User: My target is a TPR-repeat protein from Methanothrix, possibly just one domain. Where does my nanobody sit on it?

Target: MAKEDTAGYWLNKGNESREMAINEMQNQTAREIFLQEAREAYDKAIEIDPQSASAWFKKGELQIDFLGNYEEALNAFNKSIQINPQFADAWYQKGKTLTGYGDFEEALESYNKSLEINPNSSDAWYWKAGVLAELNRHEEAIPAYDKAIELDPTQASYWLDRGGALNRLNRTEGANASFTRAVELCDEAIEQNPKSIMAWQGKGTAFYHLERLNESIQCFDKVIELAPMYYRSYYYKGKALQDLGREVEAEELFARSKELGGI

Starting nanobody: QVQLVESGGGLVQAGGSLRLSCAASRSIFRISTMGWYRQAPGKQRELVADITGNDKTLYADSVKGRFTIARDNAKNTAYLQMNSLKPEDTAVYYCNAIMDLPYLEELWGQGTQVTVSS

Backbone model:
Amino acid sequence: MAKEDTAGYWLNKGNESREMAINEMQNQTAREIFLQEAREAYDKAIEIDPQSASAWFKKGELQIDFLGNYEEALNAFNKSIQINPQFADAWYQKGKTLTGYGDFEEALESYNKSLEINPNSSDAWYWKAGVLAELNRHEEAIPAYDKAIELDPTQASYWLDRGGALNRLNRTEGANASFTRAVELCDEAIEQNPKSIMAWQGKGTAFYHLERLNESIQCFDKVIELAPMYYRSYYYKGKALQDLGREVEAEELFARSKELGGI
Amino acid sequence: QVQLVESGGGLVQAGGSLRLSCAASRSIFRISTMGWYRQAPGKQRELVADITGNDKTLYADSVKGRFTIARDNAKNTAYLQMNSLKPEDTAVYYCNAIMDLPYLEELWGQGTQVTVSS
């Protein structure tokens, strides 16, 4: 039997071409050639064996990670799930795709299926909690954030968003504990990389919610120094100034944020 | 997971030109800004040029008038045209992108060497 007659050969060929594309960080033309080859190889694998859940899943991953065709990705993940309903990663990726479309209820169903199959993914718990928060189901979001934190307590975003949900429920003491932990983790990240935009933004956001407004402004000033075109830091600095009663300065920051594409 | 793919760079004589490009994977998440930072040996990383999704630009004073940044939102790609290059432009150039929805994420390229000879 010739190798090229099997779906397994073409699946492996697709995986190799995808890896070659990843390794071409300095040559966009070569990268695009390898991505095209990966797409064709996965399509060939599917042509030979249309019941390969793995081939459909890999096609979906290529679409979402590199090609940006979310409808094709969603269709591929759905095919993968139809073939193998116990494929936790396919449910997870479907959930993320649906979240991007704003289909939060269907995203939640997909995350639930993923977590029934594999309850040990901190990212899946976190995305579930985020979707619950988008649906204003904050009471339900808290246990999902707690699971994400149990699995990986070092992610400042988990603590920050847990704090946000607790605040929406008027559980101020618990929210403040979460924001305080987020500040500590952001401080650790800043120590390792003093120019981390994400760590400074997270610290500033946590200080804002802790009502440590001058400290939050200092953090957002650092973000503005590092990334002067990033609109959200101007918006949050404006919020902090407004809460301090410095309305004229706040309006200037809000205007700057909008000018930079605050959408 | 969104990744940045950098291209361009290399060795060029003073007065020459190079074009850098940086492509982000297409994503369901909004990319707020794309741009370049550079770091010469023994120096701090500094912003070179930055651009928003609505084409607002910022340039370091040292490159203003010589460098042009542009962005193709359909391809999630930014371009830095570097003209009239000087030896002091020699550095590793890092592409940067900030993704903002639903979660903040900063993306950095691995860096590309630009060397301008006298």

Expert: It spans a mostly helical surface. CDR1 reaches target Y70 and W127, CDR2 covers target M229, and CDR3 runs across target W127, M198 and Y230 to R232. Numbering is sequential along each chain, with no antibody scheme. All structures here are computer models, and the binding effects are predicted from them rather than measured.

User: The starting nanobody is the first incumbent, meaning the best design so far. Is the S27N/R30Y/L104V/E106Q mutant predicted to improve on it?

Expert: No, it is a predicted step backward. Binder E106 hydrogen-bonds to target S196 and the backbone of I197 and M198, whereas Q106 only rests against I197. Binder Y30 also loses arginine's hydrogen bond to target Y231, while V104 keeps leucine's partners. The missing polar contacts are a plausible cause, but no single mutation is isolated.

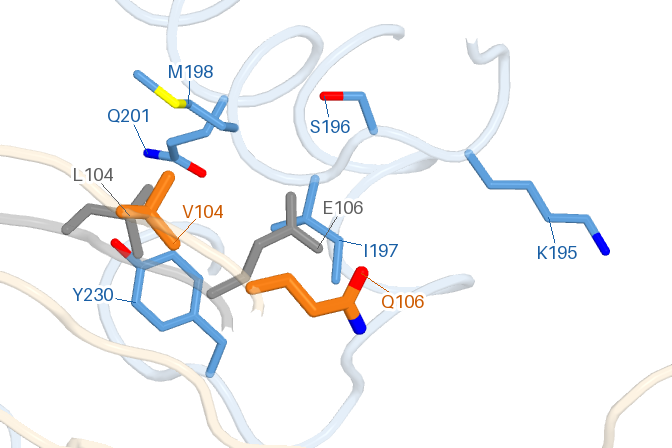
L104V/E106Q near target S196, I197, M198 and Y230, with old side chains gray, new ones orange and target residues blue. Dashes in these pictures mark polar contacts in a single prediction; the discussion ignores those that don't recur across predictions.

User: Is Y103W likely to harm binding?

Expert: No, it is likely neutral. Either aromatic side chain lies against target Y126 and W127. The larger ring finds no new partner, and binder P102 loses touch with target W127. The incumbent stays.

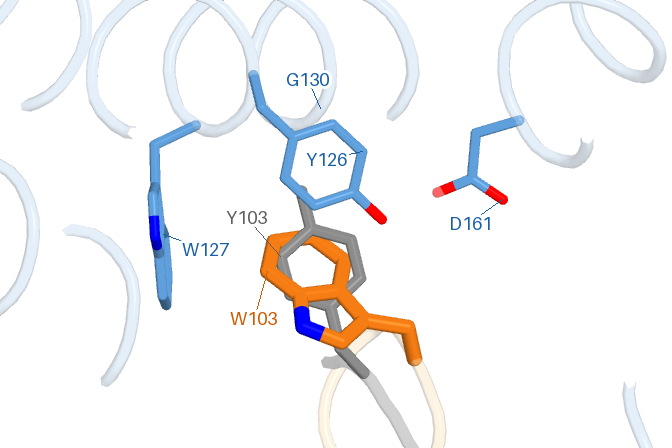
Y103W beside target Y126 and W127.

User: Would I28G be preferred over the incumbent for engaging the target?

Expert: No, the incumbent is predicted to bind better. Binder I28 nestles among target I64, Y70, T97 and G100, with a backbone hydrogen bond to Y70. Glycine only grazes target G100 and Y101, so the mutation probably removes useful packing in this pose.

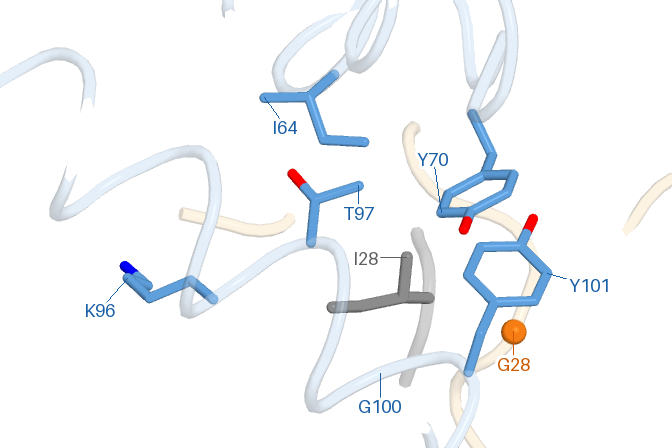
I28G among target I64, Y70, T97 and G100.

User: Is K56V/D100E/L101M/P102F a predicted improvement?

Expert: Yes, it is a predicted improvement and becomes the incumbent. Where binder P102 meets only target W127, F102 also reaches T99, Y126, G130, V131 and E134. Two marginal positions now engage: binder V56 with target M229 and L260, and binder M101 with target W127. Binder E100 retains aspartate's salt bridge to target R232. Broader hydrophobic coverage may explain the gain, though the credit belongs to the set.

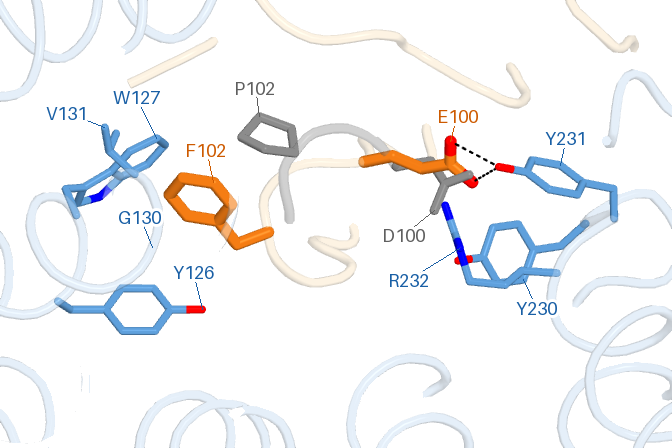
D100E/P102F near target W127, V131, Y230 and R232.

User: Is R30E/T52L/T57W/E100M likely to be harmful?

Expert: Yes, likely very harmful, and the mutant cannot be placed reliably on the target. In the incumbent, binder E100 pairs with target R232, R30 bonds to the backbone of target G261, and T52 fits against target M229 and L260. Removing one charge, reversing another or adding bulk could each contribute, but there are no dependable new contacts to tell them apart.

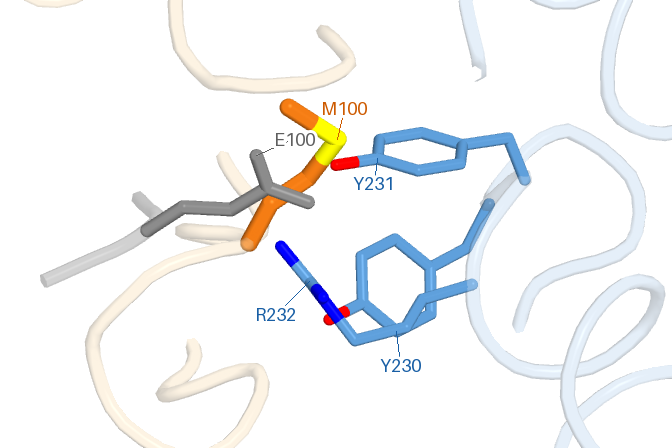
E100M laid onto the incumbent's pose, beside target Y230, Y231 and R232.

User: Would R26K/F102R be preferred over the incumbent?

Expert: No, the incumbent is expected to bind better. Either residue at binder position 26 touches target G68. Binder R102 gains a salt bridge to target D161 and a hydrogen bond to Y145, but gives up phenylalanine's contacts with target T99, Y126, V131 and E134. The polar gains apparently fail to repay the lost packing, although K26 may also matter.

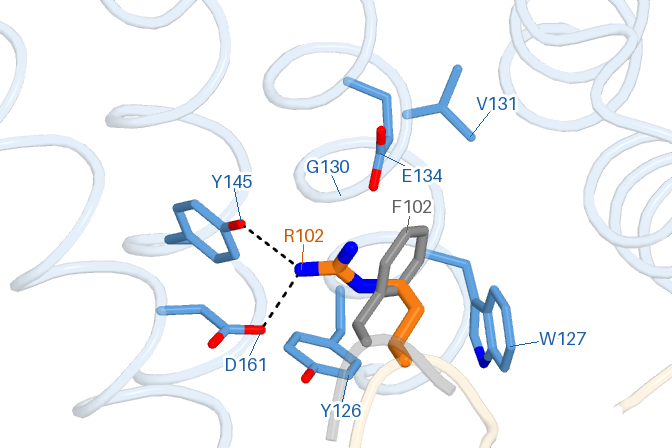
F102R with target W127, G130, Y145 and D161.

User: Is Y103K/L104A predicted to be an improvement?

Expert: No, the prediction is roughly equal, so the incumbent stays. Binder K103 keeps target S157 but drops Y126 and M198, while binder A104 keeps target M198 and Y230 but drops I197 and Q201. Binder I98 and E106 pick up target M198, which may compensate.

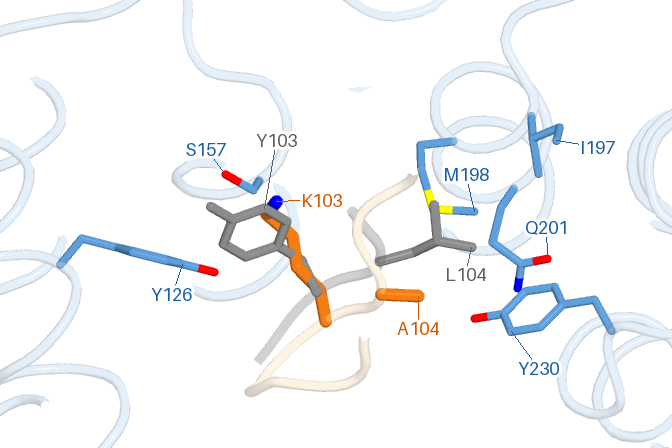
Y103K/L104A near target Y126, S157, M198 and Y230.

User: Is T33I/T52A likely to hurt binding?

Expert: Yes, it is likely harmful. Binder I33 adds target Y230 to threonine's contact with M229, but A52 hardly reaches target M229 and L260, where T52 sits closely. Binder S21 and R30 also lose hydrogen bonds. Shortening position 52 may loosen the fit, though its effect cannot be separated from that of I33.

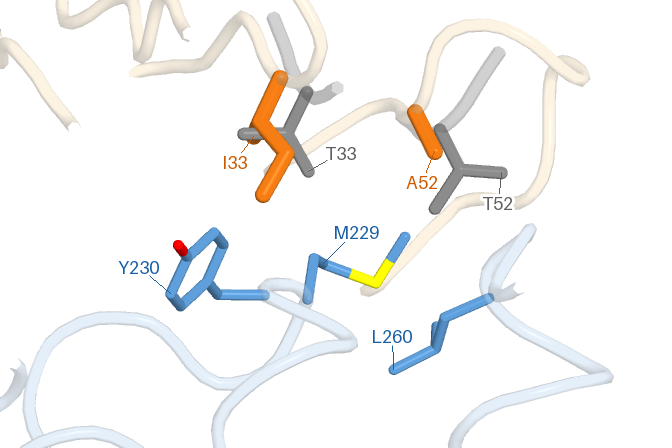
T33I/T52A around target M229, Y230 and L260.

User: Would S27A/T33S/V56P/E100N engage the target better?

Expert: No, the incumbent is predicted to bind far better, and no trustworthy arrangement emerges for the mutant. Asparagine cannot reproduce binder E100's salt bridge to target R232, and proline may distort CDR2 where V56 meets target M229 and L260. Both explanations are inferences from the incumbent.

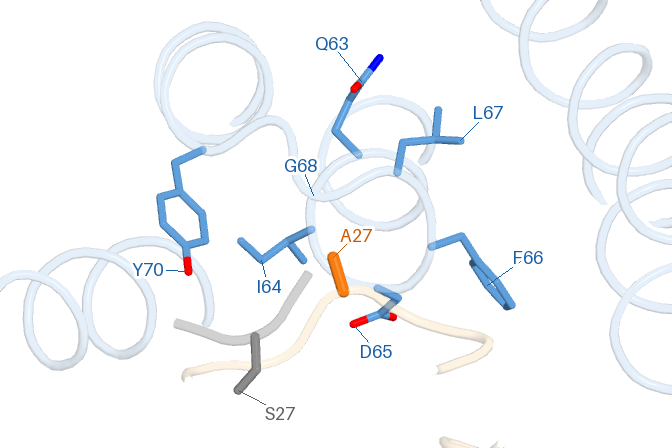
S27A laid onto the incumbent's pose, near target I64, D65 and Y70.

User: Is R26K/S27T predicted to improve on the incumbent?

Expert: No, it is predicted to be about equal and is not kept. Binder T27 preserves serine's hydrogen bond to target Y70, which uses the binder's backbone and so needs no particular side chain. Binder K26 only brushes target G68, where arginine makes fuller contact, at no evident cost.

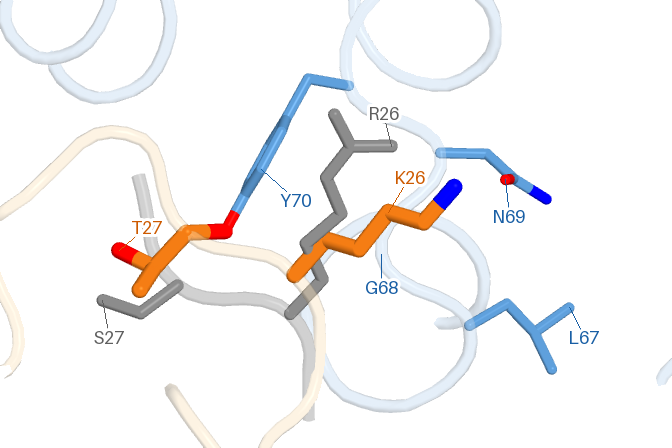
R26K/S27T beside target G68, N69 and Y70.

User: Is T33V/L104P likely to be harmful?

Expert: No, it is likely beneficial, and this mutant becomes the incumbent. Valine swaps threonine's hydroxyl for a methyl and touches target Y230 as well as M229, a reasonable match for that hydrophobic patch. Proline largely withdraws from leucine's contacts with target I197, M198, Q201 and Y230, but binder Y103 gains target L160 and a hydrogen bond to the backbone of M198. Proline might favor a useful loop shape, although the contacts alone do not settle the cause.

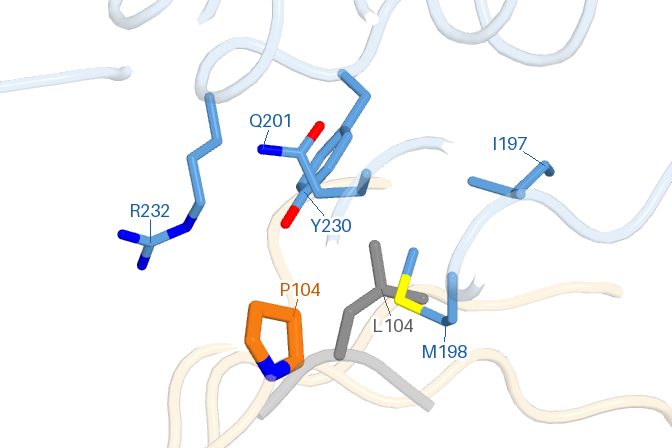
L104P near target M198, Q201, Y230 and R232.

User: Would F29Y be preferred over this incumbent?

Expert: No, modelled binding favors the incumbent. Binder F29 lies against target T99 and W127. Tyrosine keeps W127, trades T99 for target G100 and hydrogen-bonds to the backbone of target K96. That bond may not cover the cost of shifting the ring and stripping water from its hydroxyl.

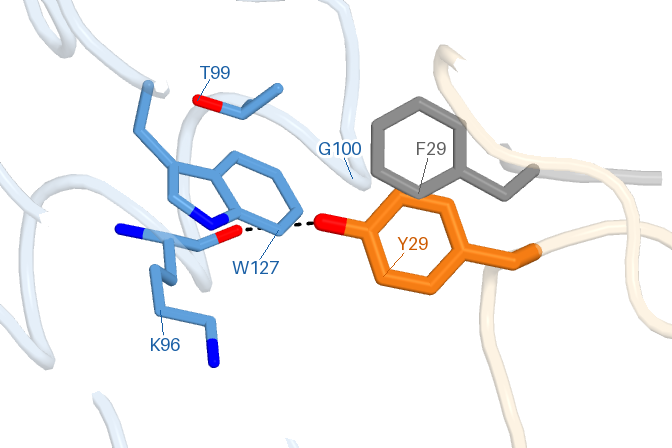
F29Y among target K96, T99, G100 and W127.

User: Is T52I/F102L a predicted improvement?

Expert: No, it is a large predicted step backward, with no reliable placement on the target. Leucine may be a poor substitute for binder F102's flat ring against target W127, G130, V131 and E134. Isoleucine may crowd the spot where binder T52 meets target M229 and L260. Either or both could be responsible.

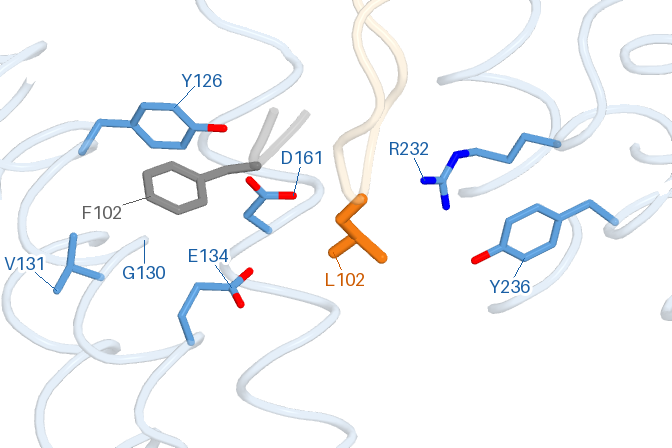
F102L laid onto the incumbent's pose, near target G130, V131 and E134.

User: Is I28G likely to harm binding in the present incumbent?

Expert: No, here it is likely beneficial, and it is carried forward. In this background binder I28 sits against target G100, Y101, G102 and F104, away from its original place by I64 and Y70. Glycine instead makes a backbone hydrogen bond to target Y101, while binder Q3 gains one to target D65 and binder E6 forms a salt bridge with target R31. With the original packing already gone, flexibility may let the framework settle better. The same mutation can thus have opposite effects in different backgrounds.

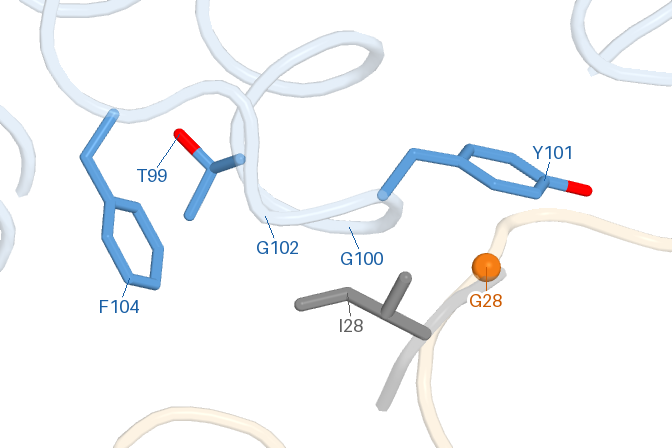
I28G beside target G100, Y101, G102 and F104.

User: Would F102Y be preferred for engaging the target?

Expert: No, the incumbent is predicted to bind far better. Binder F102 contacts target Y126, W127, G130 and V131, whereas tyrosine meets only E134, and binder E6 loses its salt bridge. The added hydroxyl probably fits this largely nonpolar patch poorly and displaces the ring.

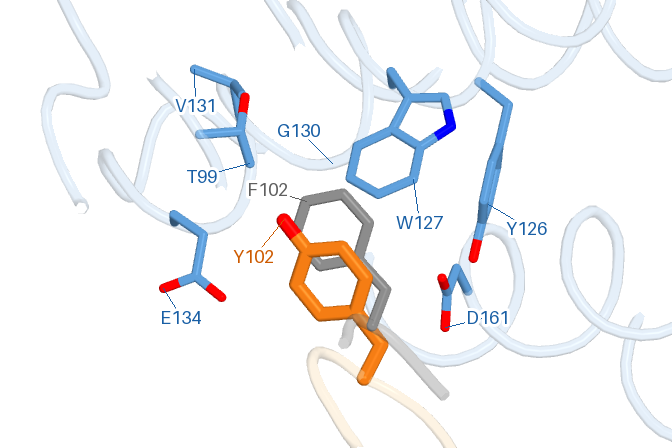
F102Y with target Y126, W127, G130, V131 and E134.

User: Which design is best overall?

Expert: The one carrying I28G/T33V/K56V/D100E/L101M/P102F/L104P. It is predicted to bind far better than the start, and its interface is modelled with confidence.

Final nanobody: QVQLVESGGGLVQAGGSLRLSCAASRSGFRISVMGWYRQAPGKQRELVADITGNDVTLYADSVKGRFTIARDNAKNTAYLQMNSLKPEDTAVYYCNAIMEMFYPEELWGQGTQVTVSS

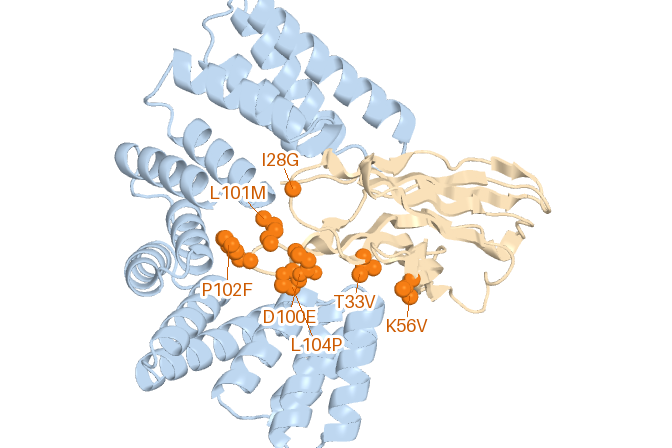
The whole final complex, with the target pale blue, the binder pale orange and side chains that differ from the start as orange spheres.

User: What does this target want from a binder?

Expert: The predictions favor phenylalanine at binder positions 29 and 102, around target W127. Tyrosine alone is a setback at either, especially 102, and mutants with arginine or leucine at 102 also fare worse.

They favor an acidic residue at binder position 100 facing target R232, and compact side chains around target M229 and L260: binder V33, T52 and V56. This evidence comes from combined mutations, but every mutant that removes that acid or replaces T52 does worse.

Binder positions 103 and 104 appear more tolerant, and glycine at 28 is favored only in the later background. The predictions argue against trading close nonpolar packing for an extra hydrogen bond or salt bridge.